Biochemist: This site on the major tail protein of a TP901-1 family phage from Lactobacillales mixes aromatic and aliphatic side chains with charges of both signs. How does a nanobody cover the greasy parts while satisfying the polar ones?

The target: MAEAQKGIDVIWLFRLIEEEGTENAFKIAFQTEGELTETRDADSVATKDGSIRIPGALETEGSMTAIYSKNDPNDKKLREALRKGAKVGFWELDSAETNELGKYAATYYEGYVTERNKSFGAEDATEIEYTYSMEGEGQDGYATLSEEIERVVQYAFKDTTPVTGVPEG

The starting nanobody: EVQLQASGGGLVQPGGSLRLSCAASGITFGNYDMSWYRQAPGKQREVVATIGVFGATKYQDSVEGRFTISRDMAKNTVYLQMNSLKPEDTAVYFCNALGFPPNNGEYWGQGTQVTVSS

This is the structural model for those sequences.
């Protein structure tokens, strides 16, 4: 059974593999939701002695939803990566788990952006959602965040809670 | 072969400034957290400043506002600008590269001595 990781504690960070020698990894501002799903099916196969189960390949997919920021250069980078099929490095970062050096638990994946969904409503902020498919298993580690990024994560947490009277979708 | 070469230490009066450099070969900085550590006589090695794979910087409380870590990816060099130096900053300073993704490994440079005294 696939296991989805949800919550305002998790953020996604990105970098095009072609840019890893020249650019920092980046985030999309105002992330409200993220997911990682790992799935492995087990097919039943009939034999002369009865049915057995054969495990399939591991499939890993991620997604990220954010309130759309007009003219965000990082959104432009991910949109371009989708359009040209560029390989992307993805960090799934858990802002609630730190080590003794104050670094945040994160898992690194490589893969491709496969879908971009932009939704608009007359009275709601525009949302953007990216879906991505990963190659191989993730690598667990610890990442350094700035105080600015830490503030944005905590601010988004407060903005998305029911305290504002807006139900989360 | 990975090599980290730290330089720029020296003797300076209190209130003075120094700039440490750590030139790296055999790694790509974008895949490493780069840190400066220091070790004073009789004390444990401690992290002073870090610049991460995302470009984020973090500082030990005692140096924040006085020290600045930066990097030049084109020159594959990380810097520590140390201003308003105090005698308590006297130590051997080491540069460190810690991979993220973790499979990239961890490397240490040779130390450079910083001495702050009248």

Structural biologist: Its CDR2 and CDR3 supply aromatic rings, while CDR1 makes polar contacts. Every structure and effect here is predicted, and none is measured. Numbering is sequential along each chain, with no antibody scheme. Mutations are always in the nanobody, and each design is compared with the reference, the best so far.

Biochemist: In CDR3, F100 lies against target W91, A106, Y108 and G141. Does the F100W variant retain less affinity than the start?

Structural biologist: No, it is predicted to retain about the same, so the reference stays. The larger ring also reaches target Y142 and A143, but nanobody P102 leaves target D140, perhaps offsetting the gain.

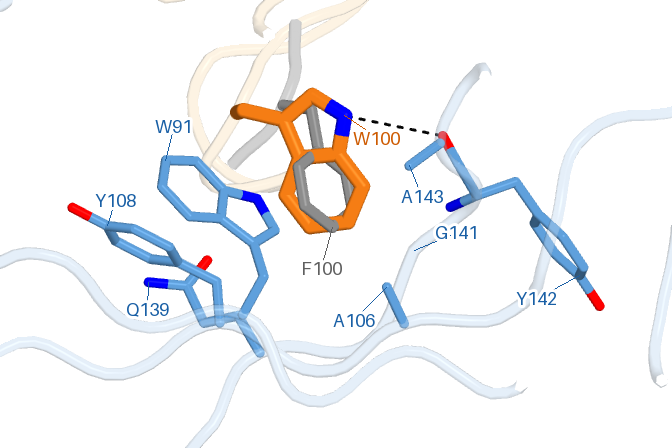
F100W near target W91, Y108 and Y142, with the old side chain gray, the new one orange and target residues blue. Here and below, any dashes link polar atoms that lie close in one sampled model; the text goes by what most predictions agree on, which may be fewer bonds.

Biochemist: N31 in CDR1 hydrogen-bonds to target R15 and E20, and G52 in CDR2 grazes target T144. Would ordering N31R+G52K give me a better binder?

Structural biologist: No, a worse one is predicted, with no reliable placement on the target. Arginine might repel R15, or lysine might not fit, but the effects cannot be separated.

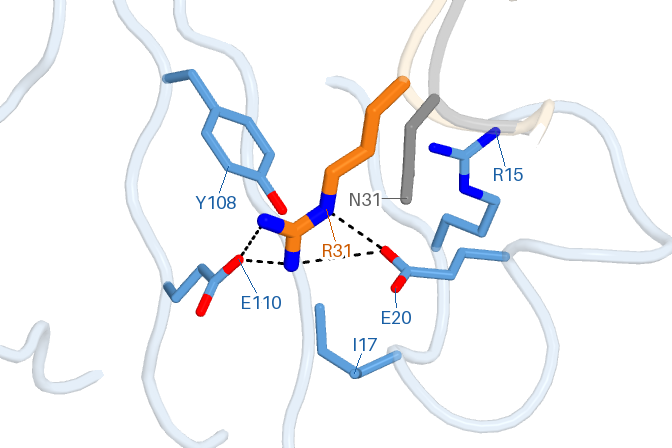
N31R near target R15 and E20.

Biochemist: In CDR2, G55 brushes target N24, and A56 rests on target T144, L145 and S146. Better or worse after G55T+A56L?

Structural biologist: Worse, apparently, and the modelled arrangement is uncertain. Threonine may restrict the loop's backbone, or leucine may crowd it.

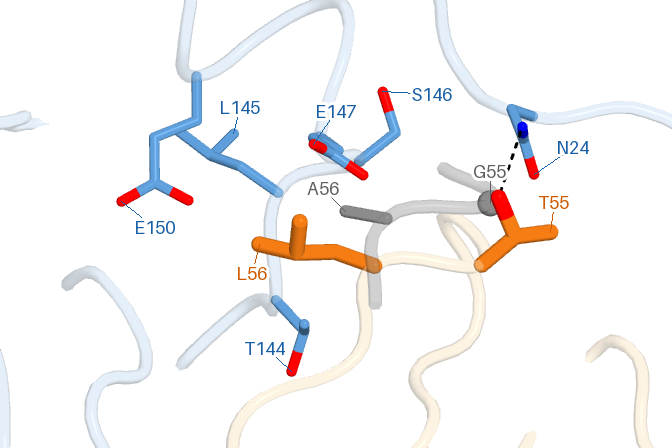
G55T+A56L near target N24, T144, L145 and S146.

Biochemist: Does G52Q alone, at that glancing contact with target T144, strengthen binding?

Structural biologist: No, predicted binding gets weaker, without a dependable pose. There may be little room for a side chain here, which would also fit the G52K pair.

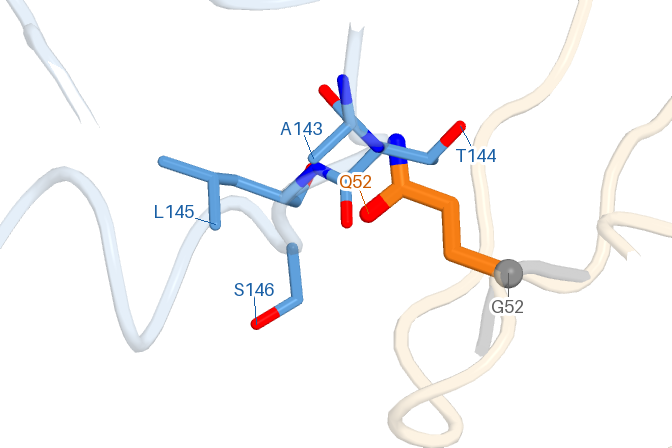
G52Q, laid onto the reference pose, near target T144 and L145.

Biochemist: Does A56V, replacing the alanine against target T144 to S146, lose affinity?

Structural biologist: No, computed affinity is about the same, and the reference stands. Valine keeps L145 and S146 but leaves T144. Nanobody F54 gains target L93, while nanobody K58 loses its salt bridge to target E150, so the changes may cancel.

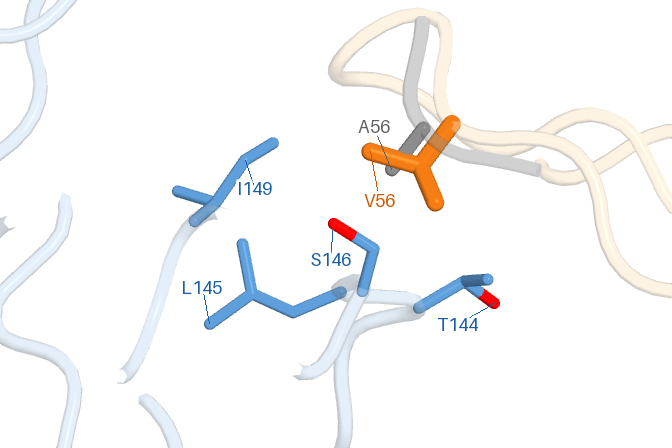
A56V near target T144, L145 and S146.

Biochemist: T28 in CDR1 skims target E20 and G21, and L98 in CDR3 skims target K103. Would ordering T28R+L98F get me a better binder?

Structural biologist: No, the prediction is a worse binder with no settled pose. Both mutations enlarge marginal contacts, but those contacts don't explain the loss.

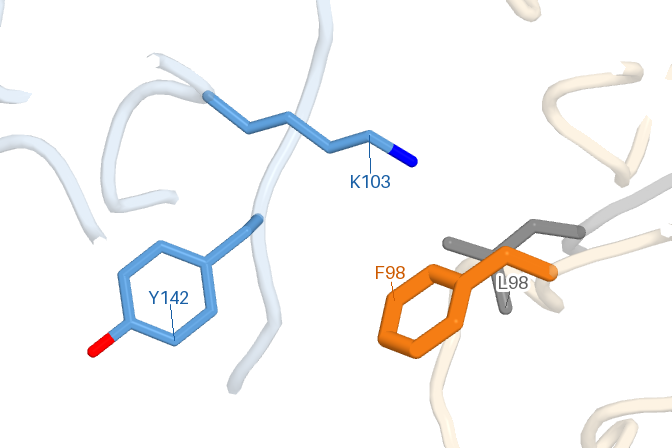
L98F near target K103 and Y142.

Biochemist: F54 in CDR2 nestles among target L13, A25, W91, A143 and L145. Better or worse after F54W?

Structural biologist: Worse in the prediction, and it cannot be placed with confidence. This hydrophobic pocket probably suits a phenyl ring better than a wider indole.

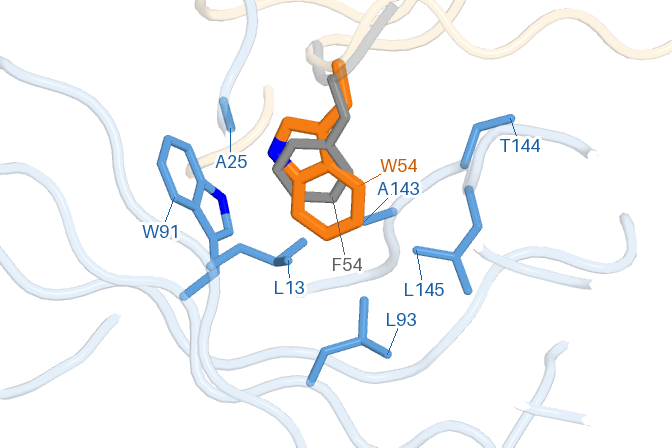
F54W near target L13, A25, W91 and L145.

Biochemist: G55 is just in reach of target N24, and F100 covers the target patch around W91 and Y108. Does G55D+F100L strengthen binding?

Structural biologist: No, modelled binding weakens and the pose is doubtful. Losing either the flexible glycine or the flat ring could be responsible.

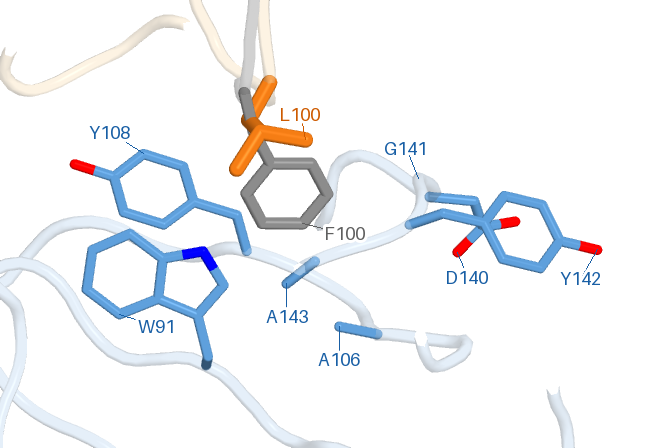
F100L near target W91, A106 and Y108.

Biochemist: N103 in CDR3 lies against target Q139, hydrogen-bonding through both backbone and side chain. Does N103F retain less affinity?

Structural biologist: Yes, less is predicted, with no convincing pose. Phenylalanine has no hydrogen-bonding side chain, which likely matters at this polar contact.

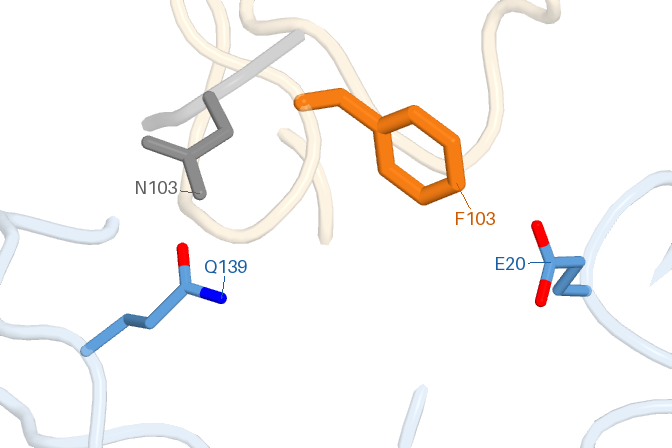
N103F near target Q139 and E20.

Biochemist: F100Y adds a hydroxyl to the ring on target W91, A106, Y108 and G141. Would ordering it give me a better binder?

Structural biologist: No, a worse one is expected, and its placement is unresolved. Since tryptophan is tolerated, size alone seems an unlikely cause; the hydroxyl may be buried without a partner.

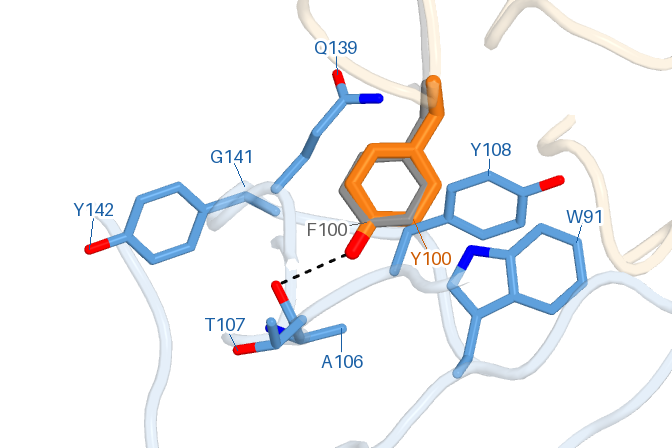
F100Y near target W91, A106 and Y108.

Biochemist: A56D puts a charge where alanine meets target T144, L145 and S146. Better or worse?

Structural biologist: Better, by prediction, and it becomes the reference. D56 forms a salt bridge with target K27 and hydrogen-bonds to the backbone and side chain of S146. Valine can do neither, which probably explains the difference. Nanobody G30 also gains a backbone hydrogen bond with target E20, although nanobody K58 again loses target E150.

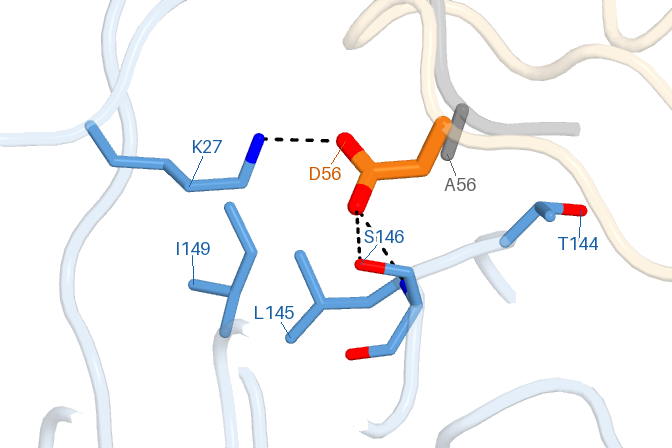
A56D near target K27, L145 and S146.

Biochemist: D33 in CDR1 forms a salt bridge with target K103 and a hydrogen bond with T144. Does adding D33N strengthen binding?

Structural biologist: No, predicted binding gets far weaker, with no trustworthy pose. Asparagine is nearly the same size, so the charge is probably what counts.

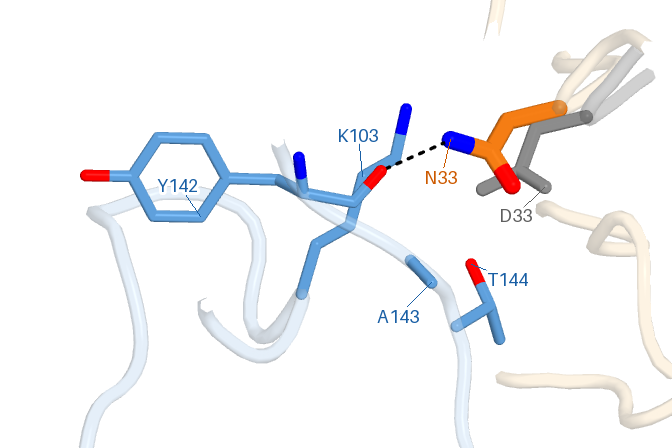
D33N near target K103 and T144.

Biochemist: With D56 present, F54 touches target L13, A25, W91, L93 and A143. Does F54W retain less affinity in this setting?

Structural biologist: Yes, far less in the model, again without a credible pose. Losses in both backgrounds suggest that the pocket limits ring size.

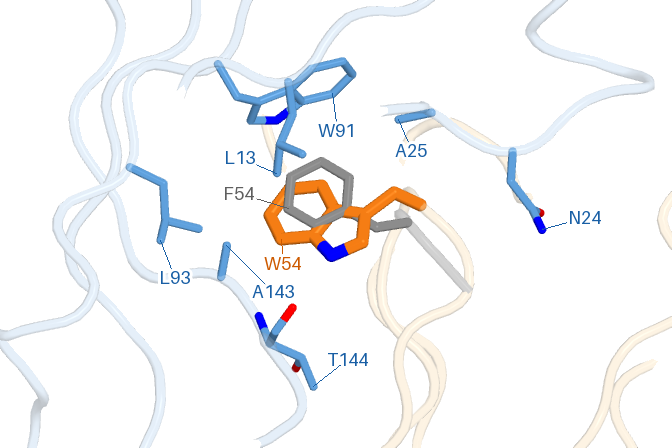
F54W near target L13, A25, W91 and L93.

Biochemist: Its neighbor V53 makes a backbone-to-backbone hydrogen bond with target A25 and now leans on target W91. Would ordering V53W give me a better binder?

Structural biologist: No, a far worse one is predicted, and no clear arrangement emerges. The bulky ring may push the two backbones apart.

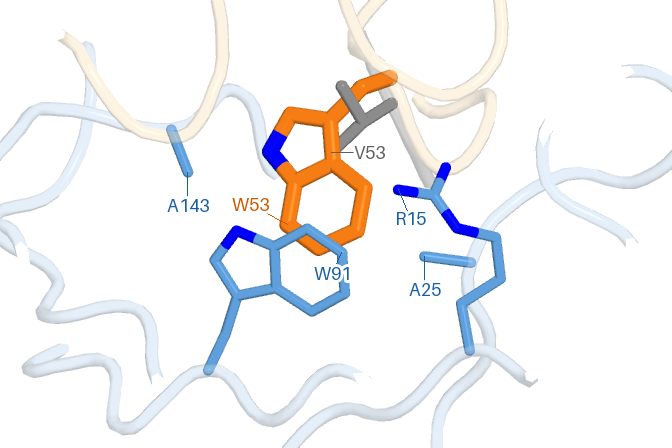
V53W, laid onto the reference pose, near target R15, A25 and W91.

Biochemist: N31 hydrogen-bonds to target R15 and E20, and N103 to target Q139. Better or worse after N31D+N103S?

Structural biologist: Better in the prediction, so both join D56 in the reference. D31 makes a salt bridge with R15, though it sits near the like charge of E20. S103 keeps the hydrogen bonds to Q139, and nanobody P101 now touches that residue too. The salt bridge is a plausible cause, but neither mutation appears alone.

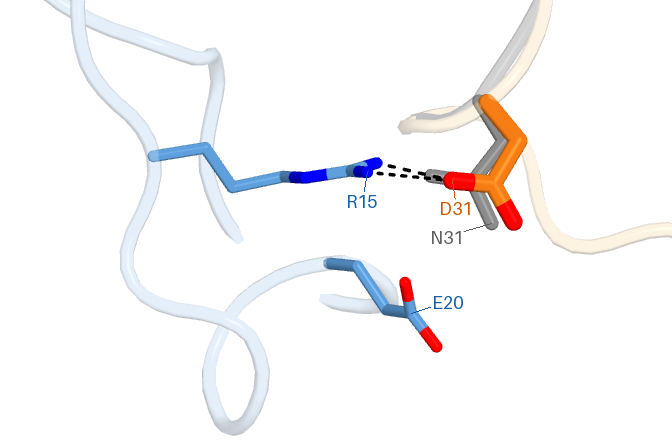
N31D near target R15 and E20.

Biochemist: G52 hardly meets target T144, while F54 sits among target L13, A25, W91 and L145. Does G52K+F54E strengthen binding?

Structural biologist: No, computed binding is far weaker, and the pose is unreliable. Burying glutamate in a greasy pocket should be costly, and lysine may crowd position 52; either could suffice.

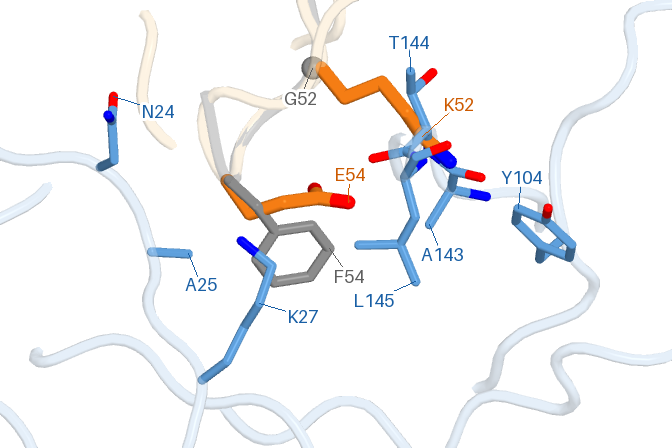
G52K+F54E, laid onto the reference pose, near target A25, T144 and L145.

Biochemist: In this reference, F100 touches target W91, A106, Y108, G141, Y142 and A143. Does F100W retain less affinity here?

Structural biologist: No, it is predicted to hold more, and it is carried forward. W100 gives up A106, keeps the rest, and hydrogen-bonds through its backbone to target R15. The same mutation makes little difference in the starting design, so the intervening changes may position the loop to benefit.

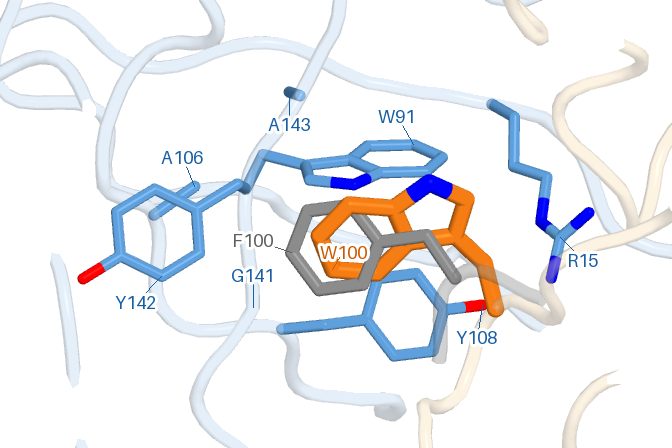
F100W near target R15, W91, Y108 and Y142.

Biochemist: W100 now holds that patch and target R15, and P102 rests on target Q139. Would ordering W100L+P102F give me a better binder?

Structural biologist: No, a far worse one is expected. L100 touches only target G141 and Y142, F102 moves to target Y108, and nanobody K58 loses target G102 and L145. Losing the contacts with W91 and R15 probably hurts, though removing a proline may also loosen the loop.

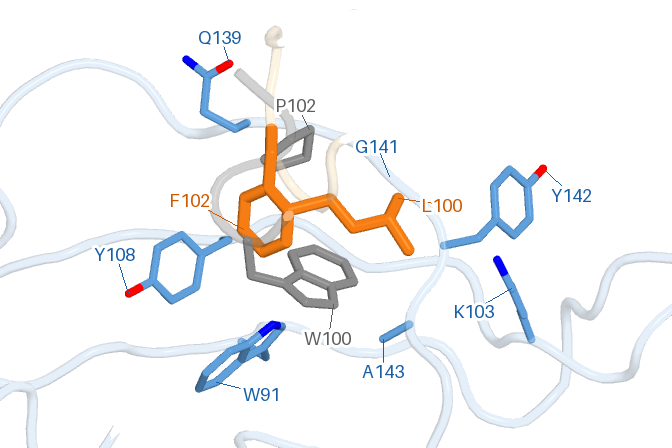
W100L+P102F near target W91, Y108, Q139 and Y142.

Biochemist: Which design is best overall?

Structural biologist: The one carrying N31D+A56D+F100W+N103S. It is predicted to bind far better than the start, with moderate confidence in its interface.

Its sequence: EVQLQASGGGLVQPGGSLRLSCAASGITFGDYDMSWYRQAPGKQREVVATIGVFGDTKYQDSVEGRFTISRDMAKNTVYLQMNSLKPEDTAVYFCNALGWPPSNGEYWGQGTQVTVSS

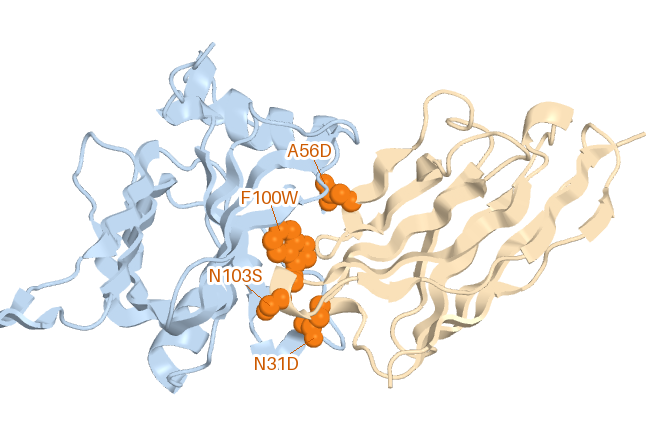
The final complex, with the target pale blue, the nanobody pale orange and side chains that differ from the start as orange spheres.

Biochemist: So what does this target want from a binder?

Structural biologist: The predictions favor two aromatic anchors: F54 in the target's pocket of L13, A25, W91 and L145, and, alongside the other retained mutations, W100 across target W91, Y108 and Y142. Around them, they favor aspartates facing the target's positive charges: D33 at K103, D56 at K27 and, less certainly, D31 at R15. Nanobody position 103 suits a small hydrogen-bonding side chain for target Q139, and V53 supplies a backbone bond to target A25.

They disfavor neutralizing D33, long side chains at 52, tryptophan at 53 or 54, tyrosine at 100 and phenylalanine at 103. Replacing G55 or putting leucine at 100 also looks risky, though those changes appear only in pairs.